Side-chain edits to a nanobody against a nucleoside phosphorylase

The target was a pyrimidine/purine nucleoside phosphorylase from Nitrosomonadales bacteria. The site lay across several strands and nearby loops, where phenylalanines sat among polar and charged residues.

Target sequence: MSDRIDNVSVGKKANVFFDGKCVSHSVFFPDGSRKTVGVVLPHSKLTFNVGTPELMEISGGTCQVRIAGESGFKTYAEGSSFSVAANGSFDIHTDADAVHYVCSFG

The binder was a nanobody, a single antibody domain whose framework carries three variable loops, CDR1, CDR2 and CDR3.

Starting binder sequence: QVQLQESGGGLVQAGGSLRLSCAASGNISNIGYMGWYRQAPGKEREFVAGIQGDITLYADSVKGRFTISRDNAKNTVYLQMNSLKPEDTAVYYCAAEDLMTHRRYWGQGTQVTVSS

Backbone model:
């Protein structure tokens, strides 16, 4: 996983969810595709509902994730990733460190 | 759910102009991205233009000829199509996308036909 995304436009206004516990910026590629680059703040317990298939790549920190239909929580650290099917969901828990991610969808 | 209704398609001579509209209704509070796509017979649906906040994006084939804009008060996105060419002939579809879930919604499409 590269430390940067090149050749994109970045939306200046952040996407703010869960009363500020999750913050991201949309990035726009020349071909019209999009990703988000975001942070889940420390000590967060969030549930994301997914409408289209998603790939979550962890670019910093360590979190616990439970994907609907799977048993229990698994640990995801920097460099790891997980996929969520269309119309699925996942729970994500963060501890003392913020968790950084790139979300690809579509 | 979100409903999208396109309008403004039709038949036009090459070099002419059309303005497409797409009105969004329903549970639209989390809709961020809206865009236009098109599909010609026998081809795959392709990206034309998109808008989210102040960011606009265009396919290379339409840059300089098409302009996307949004009226947030009316929850409507527009596509101004100028200098139309026969290769712009297609069914044009509006798309909208939820910021959180990324669920994408599609309109039923509006036909644009450009005669030579």
């Amino acid at each position: 996983m590269s430390d940067r995304i090149d050749n994109v436009s970045v939306g200046k206004k952040a996407n703010v969810f869960f009363d500020g516990k999750c913050v991201s910026h949309s990035v726009f590629f020349p071909d019209g595709s999009r990703k988000t680059v975001g942070v889940v703040l420390p000590h967060s317990k969030l549930t994301f509902n997914v409408g289209t298939p998603e790939l979550m790549e962890i670019s910093g920190g360590t979190c616990q994730v439970r994907i609907a239909g799977e048993s229990g929580f698994k640990t995801y650290a920097e460099g790891s990733s997980f996929s969520v099917a269309a119309n699925g969901s996942f729970d994500i828990h963060t501890d003392a460190d913020a968790v950084h991610y790139v979300c690809s969808f579509g | 759910q979100v409903q999208l209704q396109e309008s403004g398609g039709g038949l036009v001579q090459a070099g002419g102009s059309l303005r497409l509209s797409c009105a969004a209704s329903g549970n639209i509070s989390n809709i961020g991205y809206m865009g236009w796509y098109r599909q010609a017979p026998g081809k795959e649906r392709e990206f034309v233009a998109g808008i989210q906040g102040d960011i606009t994006l265009y396919a290379d084939s339409v840059k300089g000829r098409f302009t996307i804009s949004r009226d947030n008060a009316k929850n409507t996105v527009y596509l101004q199509m100028n200098s139309l060419k026969p290769e712009d002939t297609a069914v044009y579809y509006c798309a909208a996308e939820d910021l959180m879930t990324h669920r994408r919604y599609w309109g039923q499409g509006t036909q644009v036909t450009v005669s030579s």

Residues are numbered sequentially along each chain, not by an antibody scheme. All structures and binding effects here were computed, and would need experiments to confirm them. Each step was made from, and compared with, the best design so far, called the current lead.

1. Binder Tyr33 to Trp in CDR1 was combined with Met100 to Leu in CDR3. The tyrosine had rested against target Arg34, and the methionine against target Phe17 and Phe18. The edits left a stronger predicted binder, which became the current lead. Trp33 reached target Phe28 as well as Arg34, while Leu100 lay against Phe17 and Phe48. Better nonpolar packing may have outweighed the loss of hydrogen bonds from binder His102 and Arg103 to target Glu54 and Asn87, though neither edit could be credited alone.

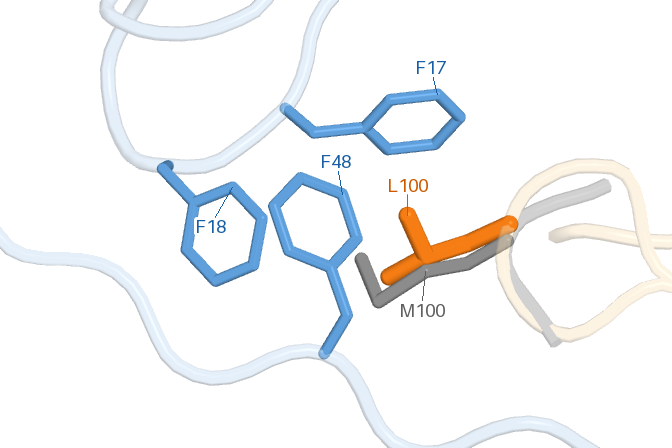
Met100 to Leu near target Phe17, Phe18 and Phe48, with the old side chain gray, the new one orange and target residues blue. Throughout, dashed lines are the polar contacts of just the one model drawn; the text follows the consensus of the predictions, so the two can differ.

2. Binder Ile55 to Leu in CDR2 came with Glu97 to Ser in CDR3. The isoleucine had touched target Phe28, while the glutamate had formed a salt bridge with target Arg34 and touched Phe105. Once both edits were in place, the nanobody was predicted to bind far more loosely, and they were dropped. No reliable bound structure emerged. Losing the charge pair was a plausible cause, although the reshaped side chain at 55 may have contributed.

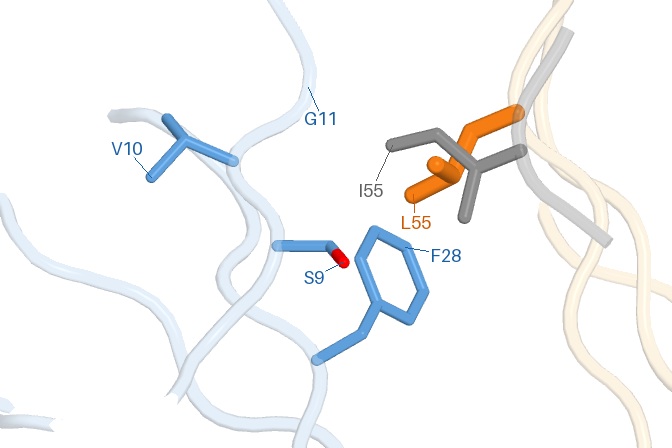
Ile55 to Leu near target Ser9, Val10, Gly11 and Phe28.

3. Binder Asp54 to Glu lengthened a CDR2 residue that had no consistent contact with the target. According to the model, this likely had little or no effect on binding, so the current lead stood. Glu54 found no lasting partner either, as might be expected of a similar acid at the margin of the site. Binder Arg103 regained its hydrogen bond to target Asn87 without evident benefit.

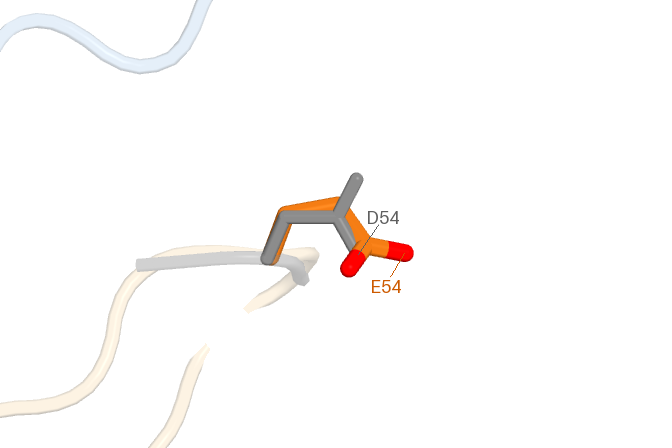
Asp54 to Glu, with no target residue near enough to draw.

4. Binder Asn30 to Gly removed a CDR1 side chain that had made no persistent target contact. With this edit, the predicted hold on the target tightened, and Gly30 was carried forward. It made no steady contact itself, but binder His102 and Arg103 recovered their hydrogen bonds to target Glu54 and Asn87, while His102 lost a backbone hydrogen bond to target Thr52. Glycine permits unusual backbone angles and may have let the loops settle differently, but no direct contact explained the gain.

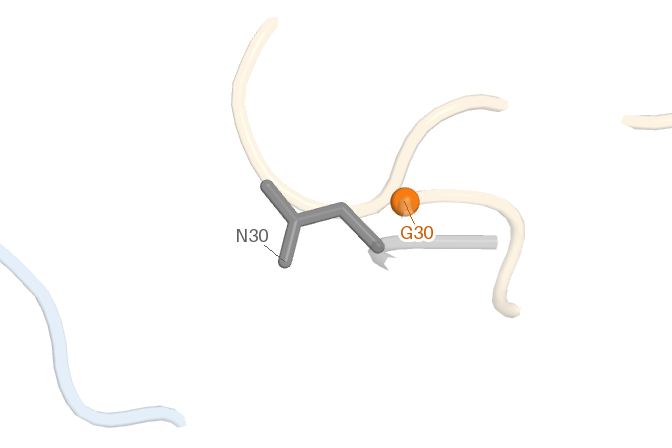
Asn30 to Gly, with no target residue near enough to draw.

5. Binder Leu100 to Arg and Arg103 to Met both changed CDR3. The leucine had lain against target Phe17 and Phe48, and the arginine had touched target Gly51 and hydrogen-bonded to Asn87. The pair left a much weaker predicted binder and was discarded. The variant could not be placed on the target with confidence. A charge among aromatic rings and the loss of a polar group at 103 could each have been costly.

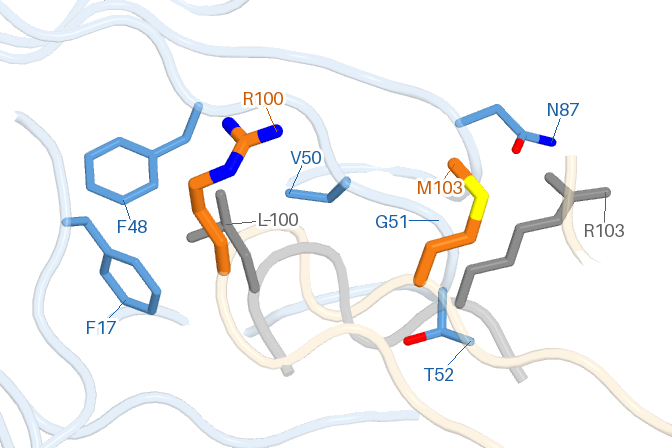
Leu100 to Arg and Arg103 to Met near target Phe17, Phe48, Gly51 and Asn87.

6. Binder Glu97 to Gln altered the residue that paired with target Arg34 and touched Phe105. Once glutamine was in place, modelled binding was far looser, so Glu97 stayed. No dependable binding arrangement was found. Glutamine has nearly the shape of glutamate but no charge, which suggested that the salt bridge mattered, both here and in step 2.

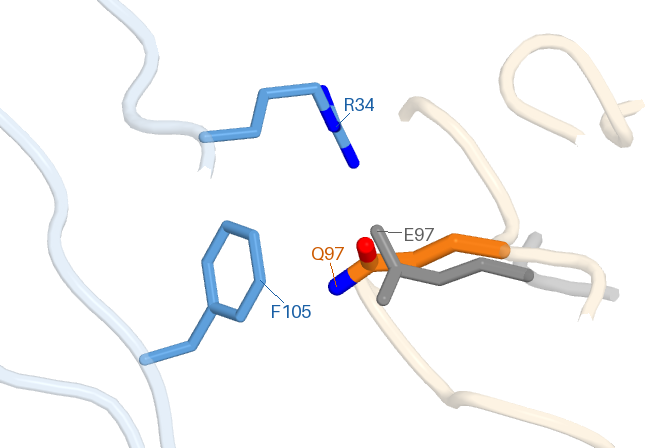
Glu97 to Gln near target Arg34 and Phe105.

7. Binder Leu99 to Val accompanied Leu100 to Phe in CDR3. Leu99 had touched target Asn15 and Phe17, and Leu100 target Phe17 and Phe48. By the model's estimate, the pair likely diminished binding greatly, and both leucines were retained. The bound position was too uncertain to assign contacts. Valine may have been too short or phenylalanine too bulky, but their effects could not be separated.

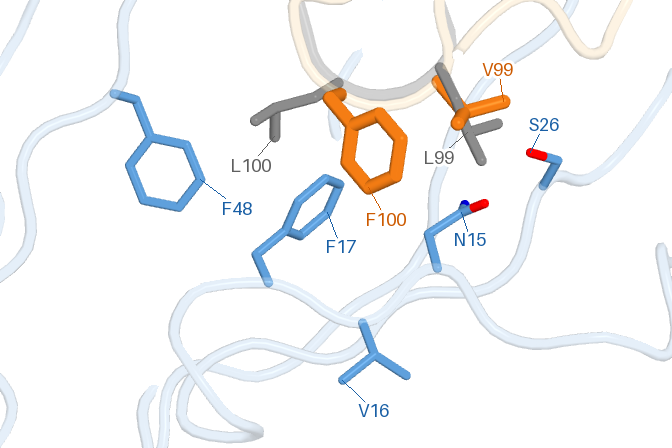
Leu99 to Val and Leu100 to Phe near target Asn15, Phe17 and Phe48.

8. Binder Leu100 to Val shortened the side chain that met target Phe17 and Phe48. With valine, the computed hold loosened sharply, and the edit was rejected. No trustworthy complex resulted. Valine is also nonpolar, but it branches closer to the backbone and probably could not reach the rings as leucine had.

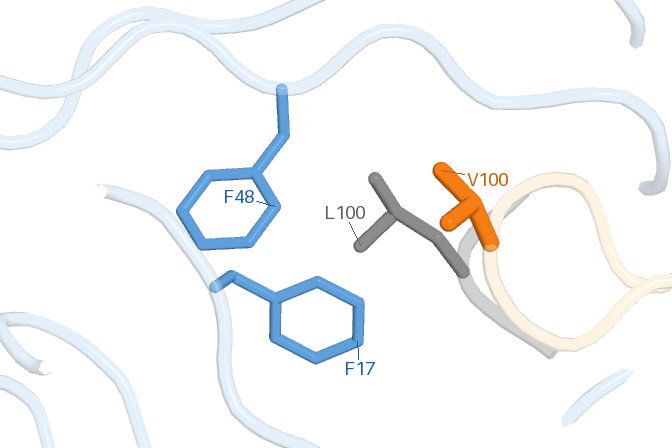
Leu100 to Val near target Phe17 and Phe48.

9. Binder Leu57 to Tyr in CDR2 was joined to Leu100 to Val. Leu57 had leaned on target Phe28, and Leu100 on target Phe17 and Phe48. These edits left a far weaker binder in the prediction, and neither was kept. The placement was again uncertain. Because Val100 alone had been enough for a large predicted loss, this step revealed little about tyrosine at 57.

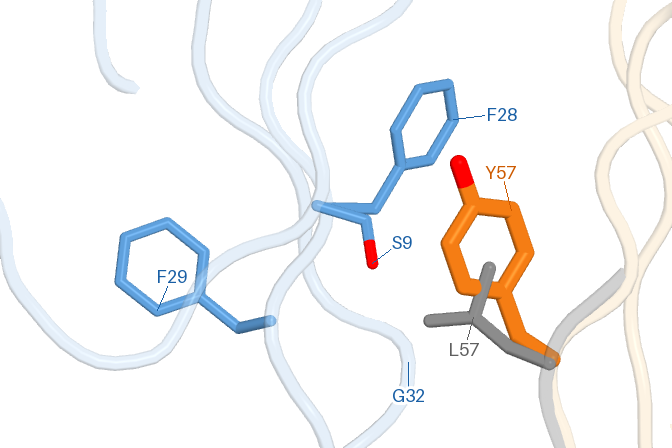
Leu57 to Tyr, laid onto the earlier design's pose, near target Ser9, Phe28, Phe29 and Gly32.

10. Binder Gln52 to Glu and Ile55 to Val both lay in CDR2. Both old residues had touched target Phe28, and the glutamine had also hydrogen-bonded to target Ser26. Once the pair was introduced, the nanobody was expected to bind far more loosely, and the current lead stood. Yet those contacts survived, and Glu52 added a salt bridge to target Arg34. Elsewhere, binder Thr101 gained contact with target Val50, and binder Leu99 lost target Asn15. The contacts did not explain so large a drop, though stripping water from a new charge may cost more than a salt bridge repays.

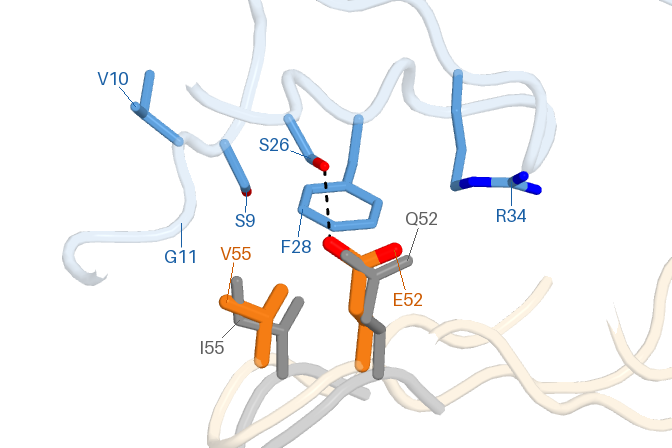
Gln52 to Glu and Ile55 to Val near target Ser26, Phe28 and Arg34.

11. Binder Arg103 to Leu replaced the residue that touched target Gly51 and hydrogen-bonded to Asn87. The model indicated that this likely diminished binding greatly, so arginine remained. Leucine kept the Gly51 contact but could not form the hydrogen bond. That bond had come and gone in earlier steps without tracking the outcome, so arginine's charge or length may have mattered as well.

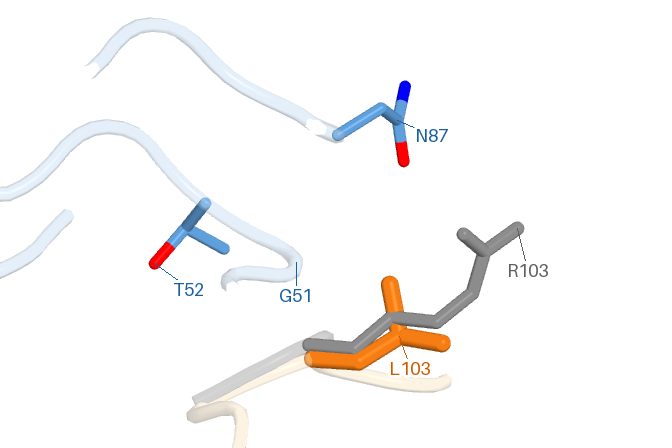
Arg103 to Leu near target Gly51, Thr52 and Asn87.

12. Binder Ile55 to Val, now alone, trimmed a side chain that touched target Phe28. With it, the modelled hold tightened, and the variant became the current lead. Valine still met Phe28, so the contacts offered no clear reason, although the smaller group may have fitted more easily. The result also pointed to Gln52 to Glu as the damaging edit in step 10.

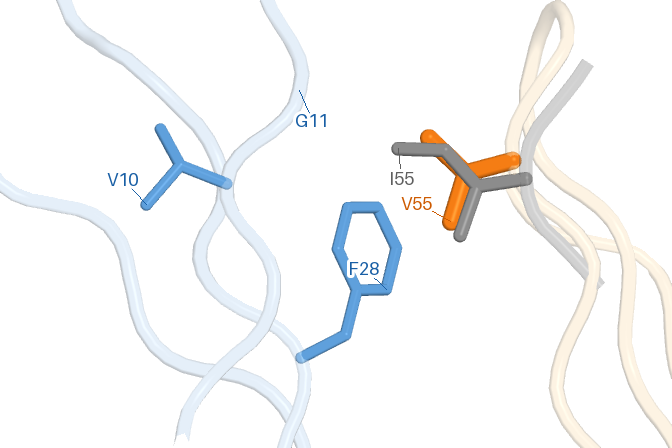
Ile55 to Val near target Val10, Gly11 and Phe28.

13. Binder Leu57 to Ile moved the branch point of a CDR2 side chain that, in the current lead, rested against target Gly32. The edit left a stronger predicted binder and was carried forward. Isoleucine instead touched target Phe28 and Pro30, whose rings probably offered a better nonpolar surface than glycine did.

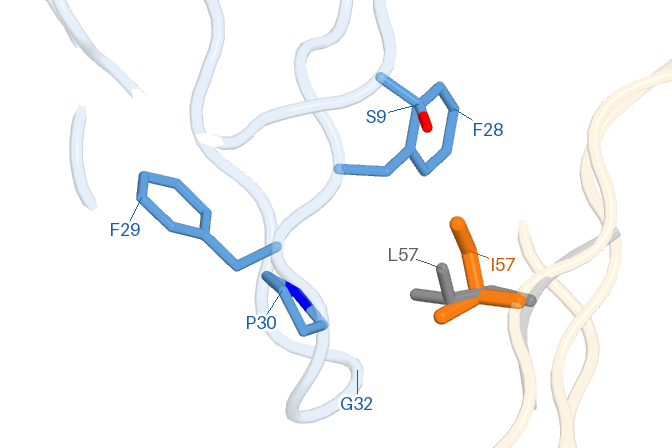
Leu57 to Ile near target Phe28, Pro30 and Gly32.

14. Binder Leu100 to Thr changed the residue lying against target Phe17 and Phe48. Once threonine was installed, computed binding was much looser, and leucine was retained. The model settled on no convincing complex. Threonine shares valine's short, branched shape and adds a hydroxyl, so it probably lacked both the reach and the nonpolar character suited to these rings.

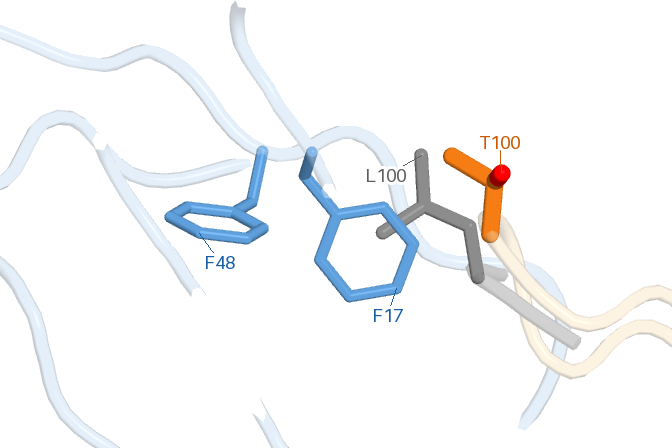
Leu100 to Thr near target Phe17 and Phe48.

15. Binder Ile57 to Thr was paired with His102 to Asn in CDR3. The isoleucine had touched target Phe28 and Pro30, while the histidine had met target Thr52 and Phe105 and hydrogen-bonded to Glu54. Going by the model, the pair likely reduced binding severely, and it was set aside. New contacts could not be assigned reliably. Either added polarity at 57 or the loss of the ring at 102 could have been responsible.

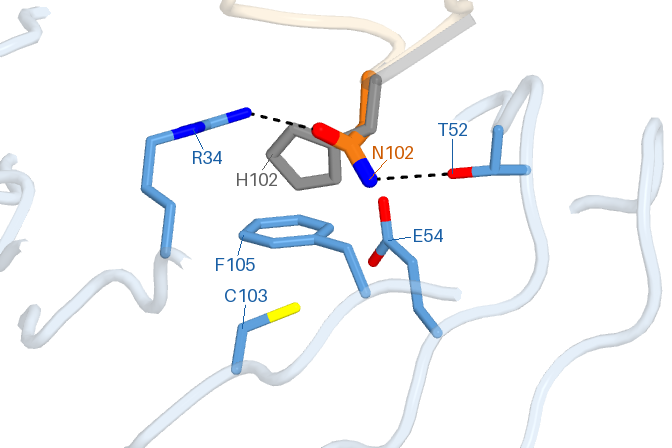
His102 to Asn near target Thr52, Glu54 and Phe105.

16. Binder Ile57 to Met put an unbranched chain where isoleucine had touched target Phe28 and Pro30. With methionine, the predicted hold loosened, and Ile57 stayed. The same target residues remained in contact, so the difference may have lain in finer shape or in the cost of ordering a more flexible side chain.

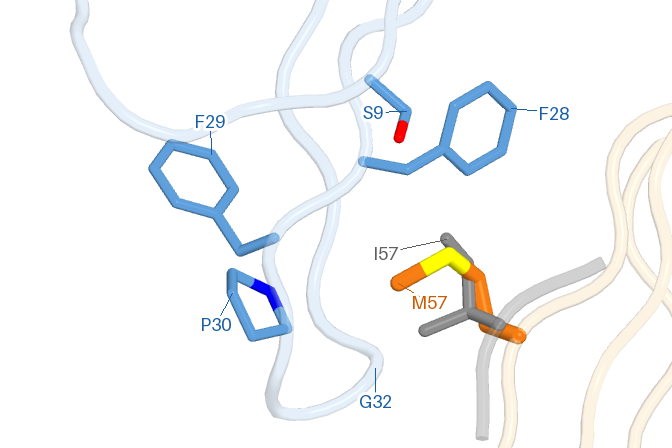
Ile57 to Met near target Phe28, Pro30 and Gly32.

17. Binder Leu99 to Gly came with Arg104 to Ser in CDR3. The leucine had touched target Asn15 and Phe17, and the arginine had sat near the like charge of target Arg34. The edits left a much weaker predicted binder and were not kept. No well-defined complex emerged. Lost packing and a more mobile loop may have outweighed any relief of repulsion, but neither edit was tested alone.

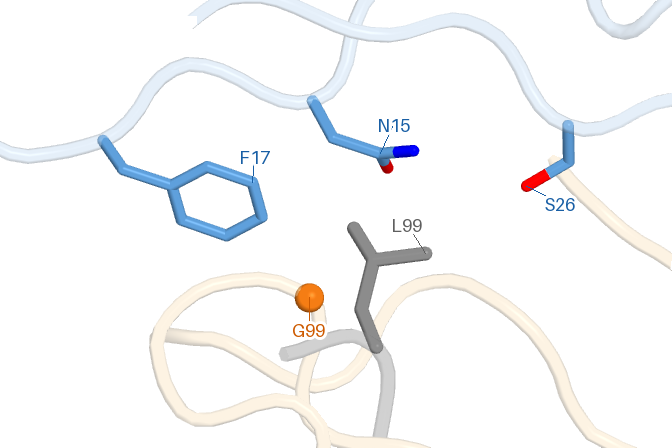
Leu99 to Gly near target Asn15, Phe17 and Ser26.

The best design was the one from step 13, carrying Asn30 to Gly, Tyr33 to Trp, Ile55 to Val, Leu57 to Ile and Met100 to Leu. It was predicted to bind far better than the starting design, and its interface was modelled with confidence.

Final binder sequence: QVQLQESGGGLVQAGGSLRLSCAASGNISGIGWMGWYRQAPGKEREFVAGIQGDVTIYADSVKGRFTISRDNAKNTVYLQMNSLKPEDTAVYYCAAEDLLTHRRYWGQGTQVTVSS

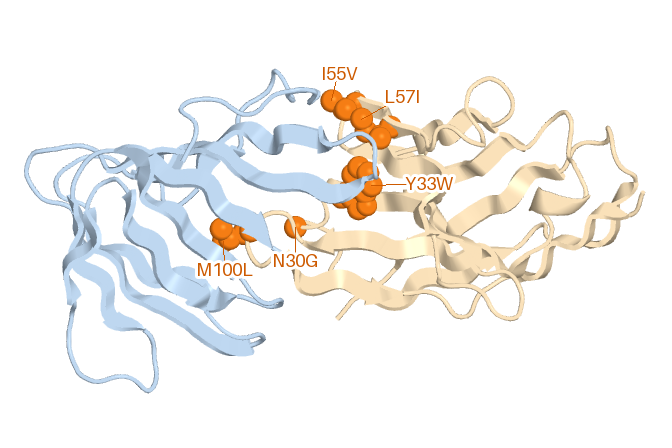
The whole final complex, with the target pale blue, the binder pale orange and side chains that differ from the start as orange spheres.

Against this target, the predictions favored closely fitted nonpolar side chains on the phenylalanines. Around target Phe28, that meant binder Val55 and Ile57, both branched near the backbone, alongside Trp33, whose contribution was never isolated. Around target Phe17 and Phe48, it meant binder Leu100 with Leu99 beside it. Away from the contacts, glycine was preferred to asparagine at binder position 30.

Among the binder's polar residues, the predictions favored a negative Glu97 opposite target Arg34, a neutral Gln52 beside target Ser26, and Arg103 beside target Gly51. Binder His102 against target Glu54 and Phe105 also seemed worth keeping, on less direct evidence. They argued against removing the charge at 97, adding an acid at 52, using short side chains at 100, or placing methionine at 57 or leucine at 103.